# Designing a minibinder for an archaeal phosphoesterase

Our target is a phosphoesterase from Archaea.

Target sequence: MRIGVVSDIHSNLEALNEVMKELKDCQKVLCAGDLVGYGPDPNEVIELLSRETEKGRFQAVMGNHDYAVVTGDTHGFSHLAREGVRWTRSVMKKEKIVFLRSLRKNLKISIGGITFSVFHGSPRNPLDEYVFPQTPQEILERFLKESGGKVLILGHTHVPMVRELKEGLVINPGSVGQPRDFDPRASFIVLEIKEGELEVNFRRVEYDVELTVEKISERGLPRELGERLLYGL

Starting binder: MKVRRKNEGMSFWAYVIENGDAKIFEEFYEKVESLNSKQFAKFAEFVLELRKKVKNLKEEELAEIAKELMAKLDEILEQ

In silico complex, binder last:
């Protein structure tokens, strides 16, 4: 049984398309949030993901950019993030916003006898807490316990992470649409469950980043949002 | 439960970030997010030049790379 894990898609249709090709053999795809924000294709990304949701193949939690797009609340956002949200709200269709509004801040699901819990930030602060790879072990152990899962899936940092703990696992797939680990390729995870064993495979796939950058420029989003994609910054 | 980690999805720079102080990484990303276009261009140029220098670095040298990145960000933000 194969499970895709993605996060921080950020309206990047070119990256999402390449990732979904790589995940075609997966029975489920779990997403740790931020489907929109920053990127130039919010309607198209949500259209794709809503169709996968209707098939029962895709499940996501709400990220902080999704929340900001739904509510208009950009408190605490950087200038670029706020500009991205304002632009996104100006172009999104109402039915696509309804899809975002339907997202919960947490998800717990059992697959192959393993319980997965998903949050964008952390169990105690689902929208805003950054959980970086160097987070102390005792804090991660508390998060895992609070989550009720054997595997805790997080996003938000745009940096891939795996931490093996006594009672389970904490993972972050990195970002599909805006990697920040100095690698511009879309980041994701493929999980494989065989006979009660879990294999975690971190993956990268190239996408037409130049097209994405061109769209950002042509559509009046800040140029910095395109330029950083070329460097994984 | 057995975890197999394939490094295809991890870049050299992800390892540099992983071995630094967690508070430094949080500050790093906040500062990068605050850069305007001119500041970003300066930082991106520095990263590319630094990448040329860090080829074949040893593990103990990676903490210094994190410090150099942060120092450059601070310099750029003061302009």
């Amino acid at each position: 049984m194969r499970i895709g894990v993605v996060s921080d898609i950020h309206s990047n249709l070119e990256a999402l398309n390449e990732v979904m090709k790589e995940l075609k053999d997966c029975q489920k795809v779990l997403c740790a949030g931020d489907l929109v924000g920053y990127g130039p294709d919010p309607n198209e990304v949500i259209e794709l993901l809503s169709r996968e949701t209707e098939k029962g193949r895709f499940q996501a939690v709400m990220g902080n950019h999704d929340y900001a797009v739904v509510t208009g609340d950009t408190h605490g956002f950087s200038h670029l993030a706020r500009e991205g949200v304002r632009w996104t709200r100006s172009v999104m269709k109402k039915e696509k916003i309804v899809f975002l509004r339907s997202l919960r801040k947490n998800l717990k699901i059992s697959i192959g006898g393993i319980t997965f819990s998903v949050f964008h930030g952390s169990p105690r602060n689902p929208l805003d807490e950054y959980v970086f790879p160097q987070t102390p072990q005792e804090i991660l152990e508390r998060f895992l316990k609070e989550s009720g899962g054997k595997v805790l899936i997080l996003g938000h940092t745009h940096v891939p992470m795996v931490r093996e703990l006594k009672e389970g696992l904490v993972i972050n797939p990195g970002s599909v649409g805006q990697p920040r680990d100095f690698d511009p390729r879309a980041s994701f995870i493929v999980l494989e469950i065989k006979e009660g064993e879990l294999e975690v495979n971190f993956r990268r796939v190239e996408y037409d980043v130049e097209l994405t950058v061109e769209k950002i420029s042509e559509r009046g989003l800040p140029r910095e949002l395109g330029e950083r994609l070329l460097y994984g910054l | 439960m057995k975890v197999r980690r394939k490094n295809e999805g991890m870049s050299f720079w992800a390892y540099v970030i992983e071995n630094g102080d967690a508070k430094i990484f949080e500050e790093f990303y906040e500062k990068v997010e605050s850069l305007n276009s001119k500041q970003f261009a300066k930082f991106a140029e520095f990263v590319l030049e630094l990448r040329k220098k860090v080829k074949n670095l040893k593990e103990e040298e990676l903490a210094e790379i994190a410090k150099e990145l942060m120092a450059k960000l601070d310099e750029i933000l003061e302009q």

Every structure here is a prediction, and each effect on binding is judged by computation from those modelled interfaces rather than measured.

## Round 1: Phe25Leu

We begin with Phe25Leu in the binder's second helix, and it ranks about level with the start. Leucine rests against target Phe132 as phenylalanine did, so this contact seems not to need an aromatic ring. We stay with the starting design.

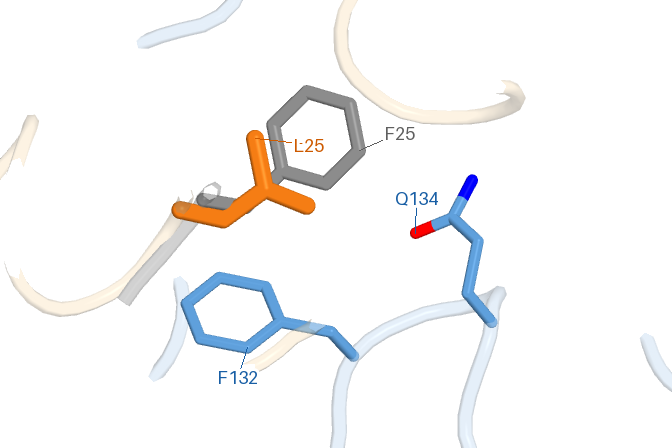
Phe25Leu near target Phe132 and Gln134, with the old side chain gray, the new one orange and target residues blue. In every panel, a dashed line is a polar contact in that particular model; the discussion ignores those that don't recur across predictions.

## Round 2: Trp13His, Ile17Asn, Glu33Val, Leu48Phe

Together, these substitutions are computed to be highly unfavorable. Before them, binder Trp13 lay against target Phe182, Leu48 met target Tyr231, and Glu33 formed salt bridges with target Arg180 and Arg228. Valine cannot form those bridges, but the variant has no reliably predicted binding mode, so we cannot assign blame. We discard it.

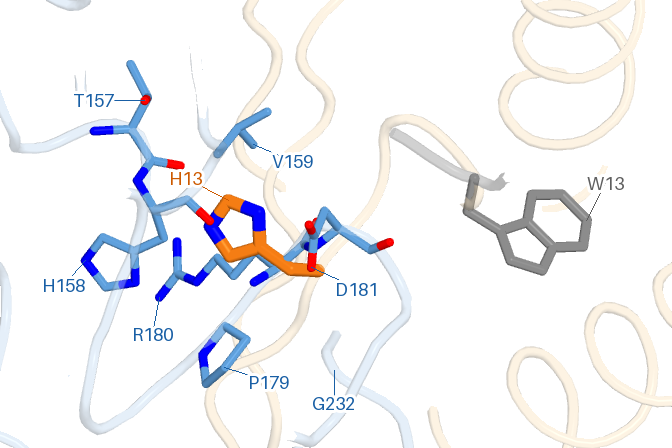
Trp13His near target Val159, Arg180 and Asp181, with the variant overlaid on the earlier design's pose.

## Round 3: Gly9Arg

Gly9Arg, in the loop after the binder's strand, leaves predicted affinity essentially unchanged. The backbone hydrogen bond to target Phe202 disappears, and arginine finds no lasting partner. New salt bridges from binder Arg4 and Arg5 to target Glu197 and Glu164 may compensate. Glycine stays.

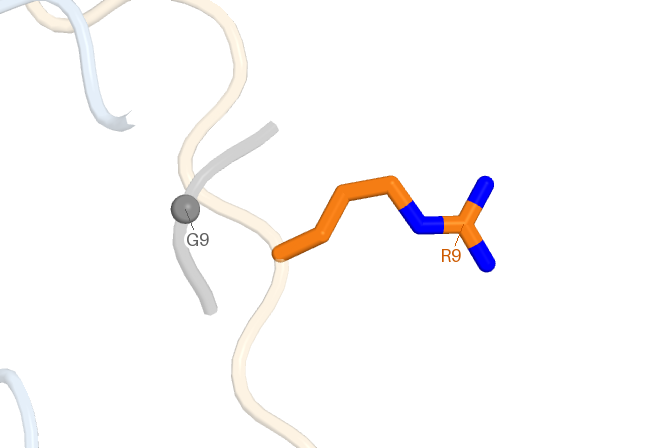
Gly9Arg, with the old binder overlaid on the new pose and no target residue near enough to draw.

## Round 4: Glu18Ala, Glu33Lys, Phe40Leu, Ala44Asp

This combination ranks far worse, and we drop it. The model cannot place the binder with confidence, so we reason from the old contacts. Lysine at 33 would bring positive charge to target Arg180 and Arg228, while aspartate at 44 would put a charge where alanine touched target Tyr231. Either could hurt, as could shrinking binder Phe40.

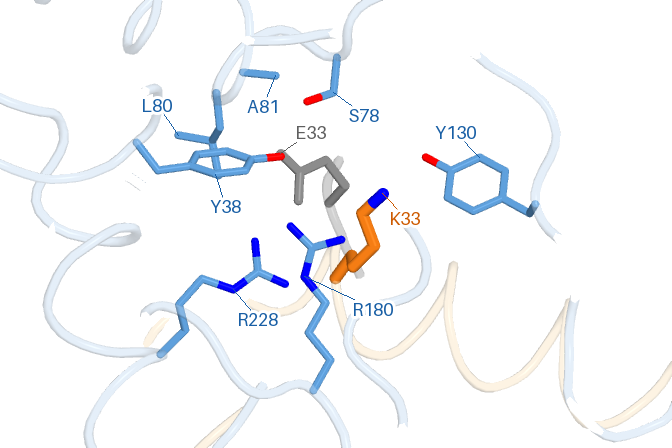
Glu33Lys beside target Ser78, Arg180 and Arg228.

## Round 5: Glu18Met, Glu33Leu

Predicted affinity is lower with this pair. Binder Met18 keeps the backbone hydrogen bond to target Gln134 and adds contact with Pro133. Leu33, however, gives up both salt bridges and the hydrogen bonds to target Tyr38 and Ser78. Leaving those polar groups without their partner is the likelier cause. We keep neither substitution.

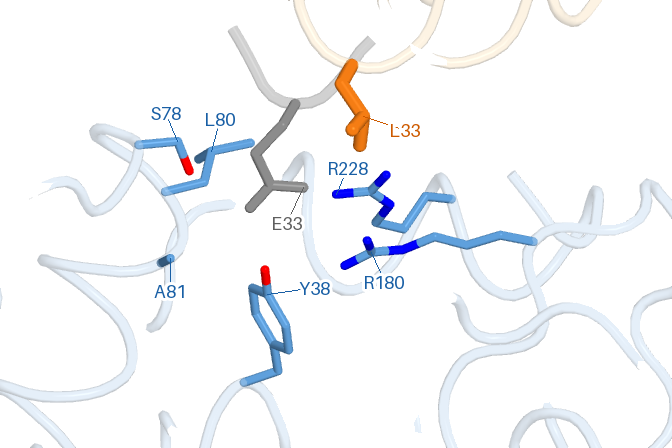
Glu33Leu among target Tyr38, Ser78, Arg180 and Arg228.

## Round 6: Asn7Gln, Glu33Asp

Asn7Gln with Glu33Asp is expected to enhance affinity, and both enter the working design. Binder position 7 has no lasting target contact either way. Asp33 loses the hydrogen bonds to target Tyr38 and Ser78, but retains the salt bridges to Arg180 and Arg228 and adds a backbone hydrogen bond with Arg228. A shorter acid may hold the same charge with less flexibility, although we have not seen it alone.

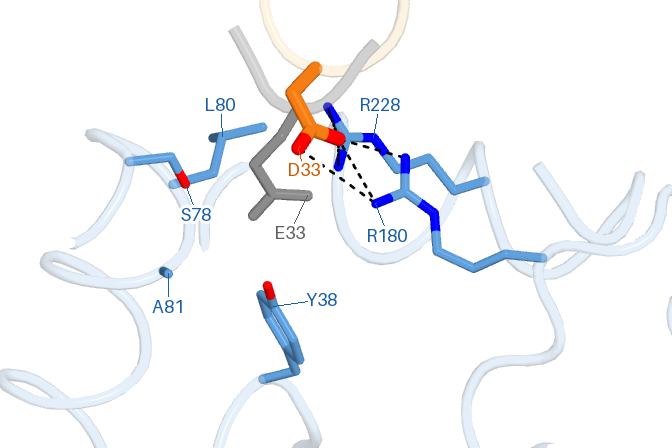
Glu33Asp among target Tyr38, Ser78, Arg180 and Arg228.

## Round 7: Met1Glu, Lys2Glu, Val32Gln, Ser37Tyr

These four rank worse, and we set them aside. Binder Met1 had nestled against target Ile114, Lys150 and Leu198, and Lys2 had paired its backbone with Leu198. As glutamates, both disengage, perhaps repelled by the target's acidic strand. Binder Gln32 gains a hydrogen bond to the backbone of target Leu233, and Tyr37 trades one with target Glu227 for contact with Arg223 and Glu227. The loosened terminus is a plausible culprit.

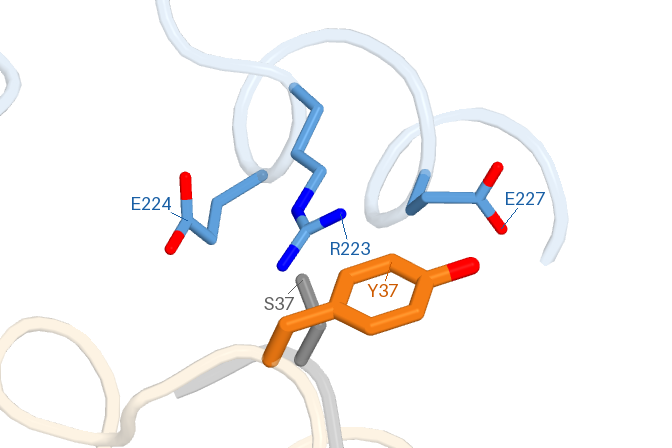
Ser37Tyr beside target Arg223, Glu224 and Glu227.

## Round 8: Phe40Ile

On its own, Phe40Ile is computed to be favorable. In the binder's third helix, phenylalanine touched target Glu227, Arg228, Tyr231 and Leu233. Isoleucine keeps all but Leu233 and reaches Glu224, while binder Val32 takes up Leu233. Notice that charged residues offer nonpolar surface along their side chains. A compact, branched residue may fit that surface better than a ring. Ile40 joins the working design.

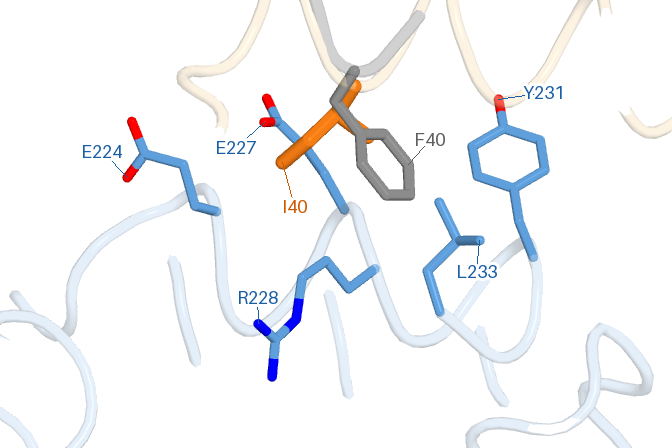
Phe40Ile against target Glu224, Glu227, Arg228, Tyr231 and Leu233.

## Round 9: Arg4Lys

With Arg4Lys in the binder's strand, the ranking hardly moves. The salt bridge shifts from target Glu199 to Glu197, and backbone pairing with Val200 persists and extends to Leu198. Either positive side chain seems to suit this acidic edge. We retain arginine.

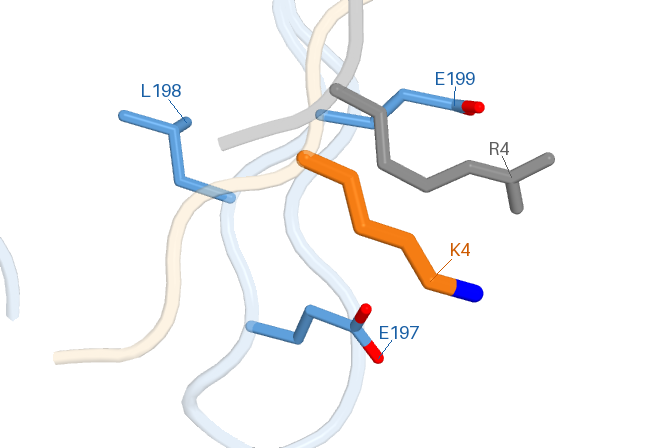
Arg4Lys beside target Glu197, Leu198 and Glu199.

## Round 10: Ala41Lys

Ala41Lys is computed to be neutral. Neither side chain at this position in the binder's third helix engages the target consistently, so the added charge apparently goes unused. Alanine remains.

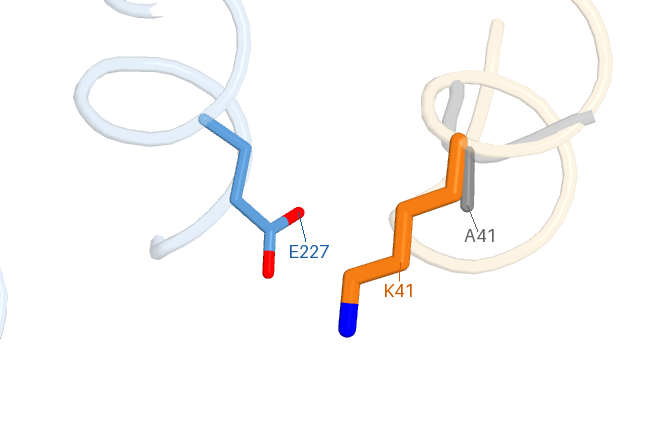
Ala41Lys near target Glu227.

## Round 11: Val3Ser, Arg4Lys, Ala22Ser, Phe43Tyr

Here predicted affinity holds roughly steady. Binder Ser3 trades contact with target Val200 for a hydrogen bond to Glu164, and Lys4 loses the salt bridge to target Glu199 and the pairing with Val200. Binder Ser22 settles against target Gln134, while Tyr43 preserves the contact with target Leu233. Gains and losses may cancel, and nothing carries forward.

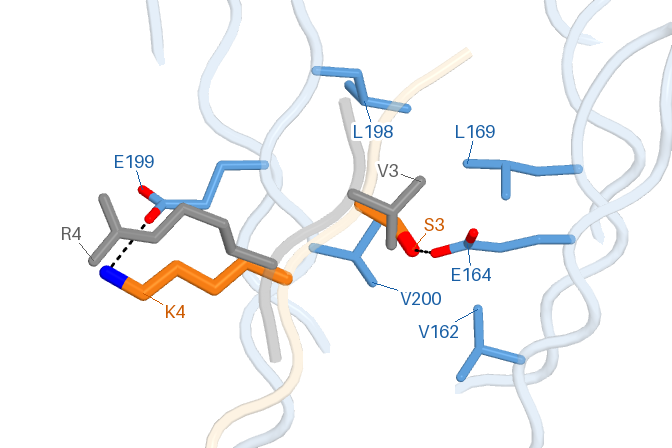
Val3Ser and Arg4Lys near target Glu164, Leu169, Glu199 and Val200.

## Round 12: Arg5Val, Ala22Pro, Ser37Val, Ala44Gly

This set ranks better and becomes the working design. Binder Val5 touches target Phe202 as well as Val162, and valine generally suits a strand. Pro22 makes closer contact with target Gln134. Val37 replaces a hydrogen bond to target Glu227 with packing along Arg223, Glu224 and Glu227, while Gly44 largely lets go of target Tyr231. Better nonpolar fit is a reasonable explanation, but no single substitution can claim the credit.

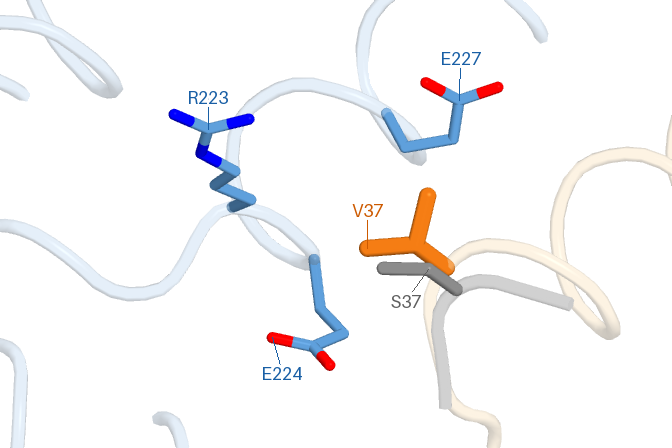
Ser37Val against target Arg223, Glu224 and Glu227.

## Round 13: Ala41Lys

Ala41Lys on this background makes no appreciable difference to the ranking. Alanine only grazed target Glu227 and Tyr231. Lysine lies against Glu227 but forms no salt bridge, so opposite charges can be neighbors without a predicted benefit. We leave it out.

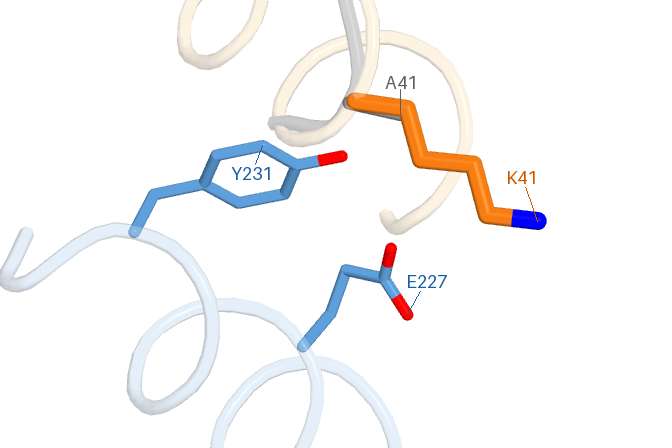
Ala41Lys near target Glu227 and Tyr231.

## Round 14: Arg4Lys, Glu18Ala

We expect little change in affinity from this pair. Binder Lys4 preserves backbone pairing with target Leu198 and Val200. Ala18 still touches target Pro133 and gains a backbone hydrogen bond with Gln134, suggesting that the glutamate side chain is dispensable. The working design stands.

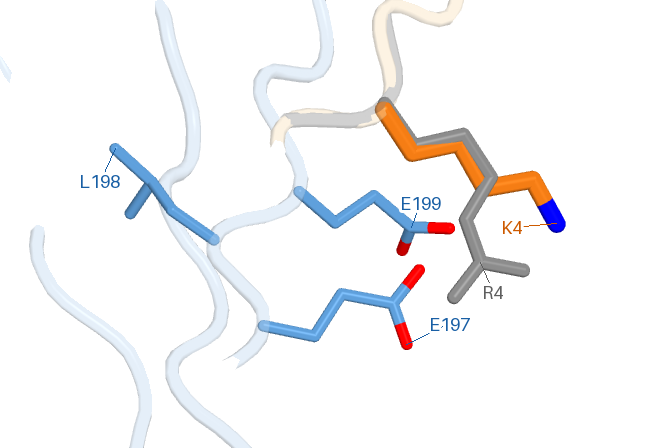
Arg4Lys alongside target Glu197, Leu198 and Glu199.

## Round 15: Lys6Asn, Phe25Leu

Lys6Asn with Phe25Leu ranks about the same, and we adopt neither. Binder Asn6 loses the salt bridge to target Glu199 but keeps its backbone bonds to Val200 and Phe202, while Leu25 reaches target Phe132. The strand's backbone pairing may matter more than this particular charge.

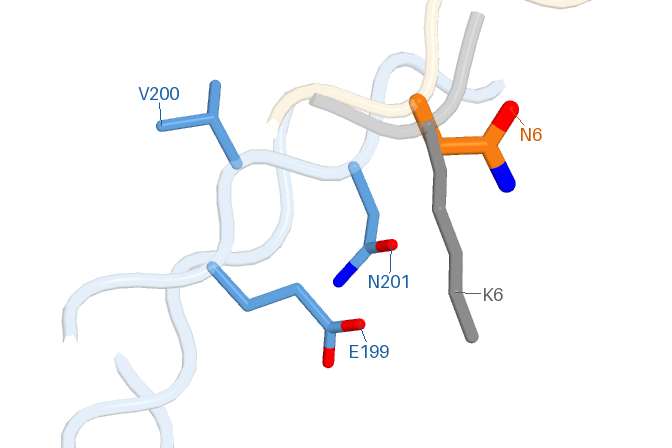
Lys6Asn beside target Glu199, Val200 and Asn201.

## Round 16: Leu35Met, Arg51His

These substitutions are computed to have little net effect. Binder position 35 only brushes target Glu224, before and after. His51 loses arginine's packing and hydrogen bond with target Phe182, but other contacts appear, including binder Glu45 with target Tyr231. Arg51 looks replaceable, though we keep the working design.

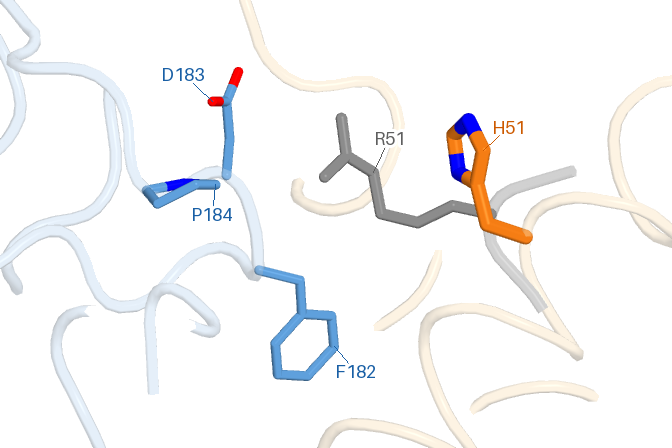
Arg51His near target Phe182, Asp183 and Pro184.

## Round 17: Phe25Leu

Phe25Leu alone ties with the working design. Phenylalanine was only skimming target Gln134, whereas leucine meets Phe132, and binder Glu26 and Tyr29 reach target Tyr130. The contacts do not explain why this brings no predicted gain. Phenylalanine stays.

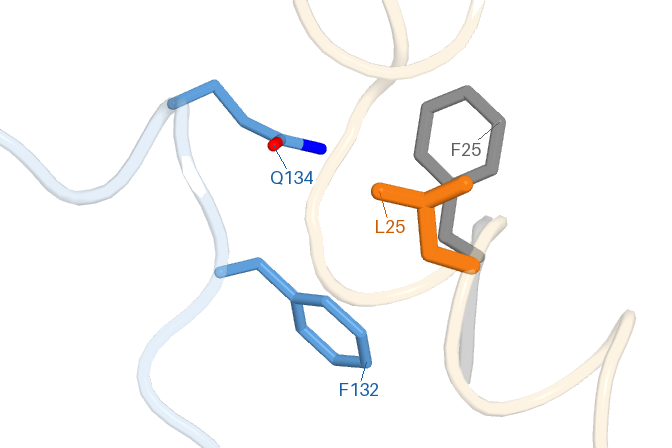
Phe25Leu near target Phe132 and Gln134.

## Round 18: Lys6Asp, Pro22Leu, Asp33Ile, Phe43His

Predicted affinity is much lower with these four, and we reject them. Binder Asp6 loses both the salt bridge to target Glu199 and the backbone pairing that asparagine preserved, possibly through charge repulsion. Ile33 forfeits the salt bridges to target Arg180 and Arg228, and His43 leaves target Leu233. Leu22 adds contact with target Phe132, but several anchors give way at once, and we cannot separate their effects.

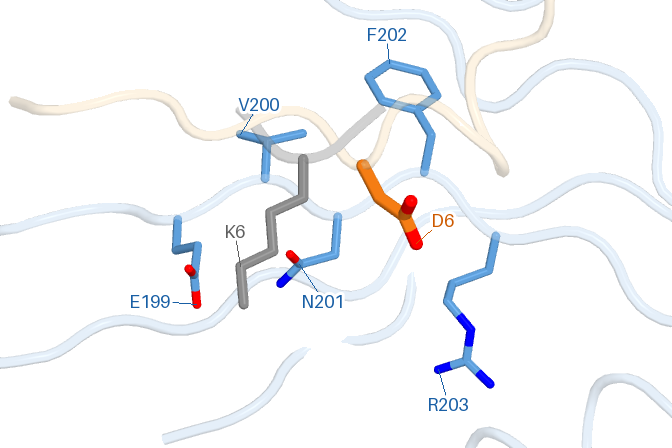
Lys6Asp along target Glu199, Val200, Asn201, Phe202 and Arg203.

## What this target wants

The best design overall comes from round 12. It carries Arg5Val, Asn7Gln, Ala22Pro, Glu33Asp, Ser37Val, Phe40Ile and Ala44Gly, ranks far better than the start, and has a confidently predicted interface.

Final binder: MKVRVKQEGMSFWAYVIENGDPKIFEEFYEKVDSLNVKQIAKFGEFVLELRKKVKNLKEEELAEIAKELMAKLDEILEQ

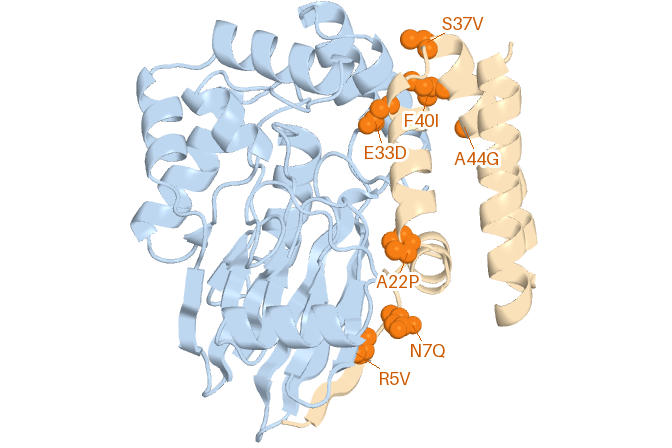
The whole final complex, with the target pale blue, the binder pale orange and side chains that differ from the start as orange spheres.

The predictions favor an acid at binder position 33, facing target Arg180 and Arg228, with aspartate in the best design. Every variant without an acid there ranks worse, although each carries other substitutions too.

Along the target helix from Arg223 to Tyr231, they favor compact, branched nonpolar side chains: isoleucine at binder position 40, the one gain shown in isolation, and possibly valine at 37.

They also favor a binder strand whose backbone pairs with target Leu198, Val200 and Phe202, with nonpolar Met1 and Val5 alongside. Positive or neutral polar residues are tolerated at binder position 6, whereas acids at 1, 2 and 6 appear only in designs that rank worse.

The rest of the modelled interface is largely nonpolar. Binder Trp13, Phe28, Val47 and Leu69 gather around target Phe182, Tyr29 meets target Phe132 and Arg180, Val32 and Phe43 cover target Leu233, and Leu48 meets target Tyr231. Few of these are probed, so preserving them is the cautious choice, while the substitutions tried at binder positions 4, 25 and 41 offer little. Above all, the predictions argue against removing the charge at 33 or making the strand acidic.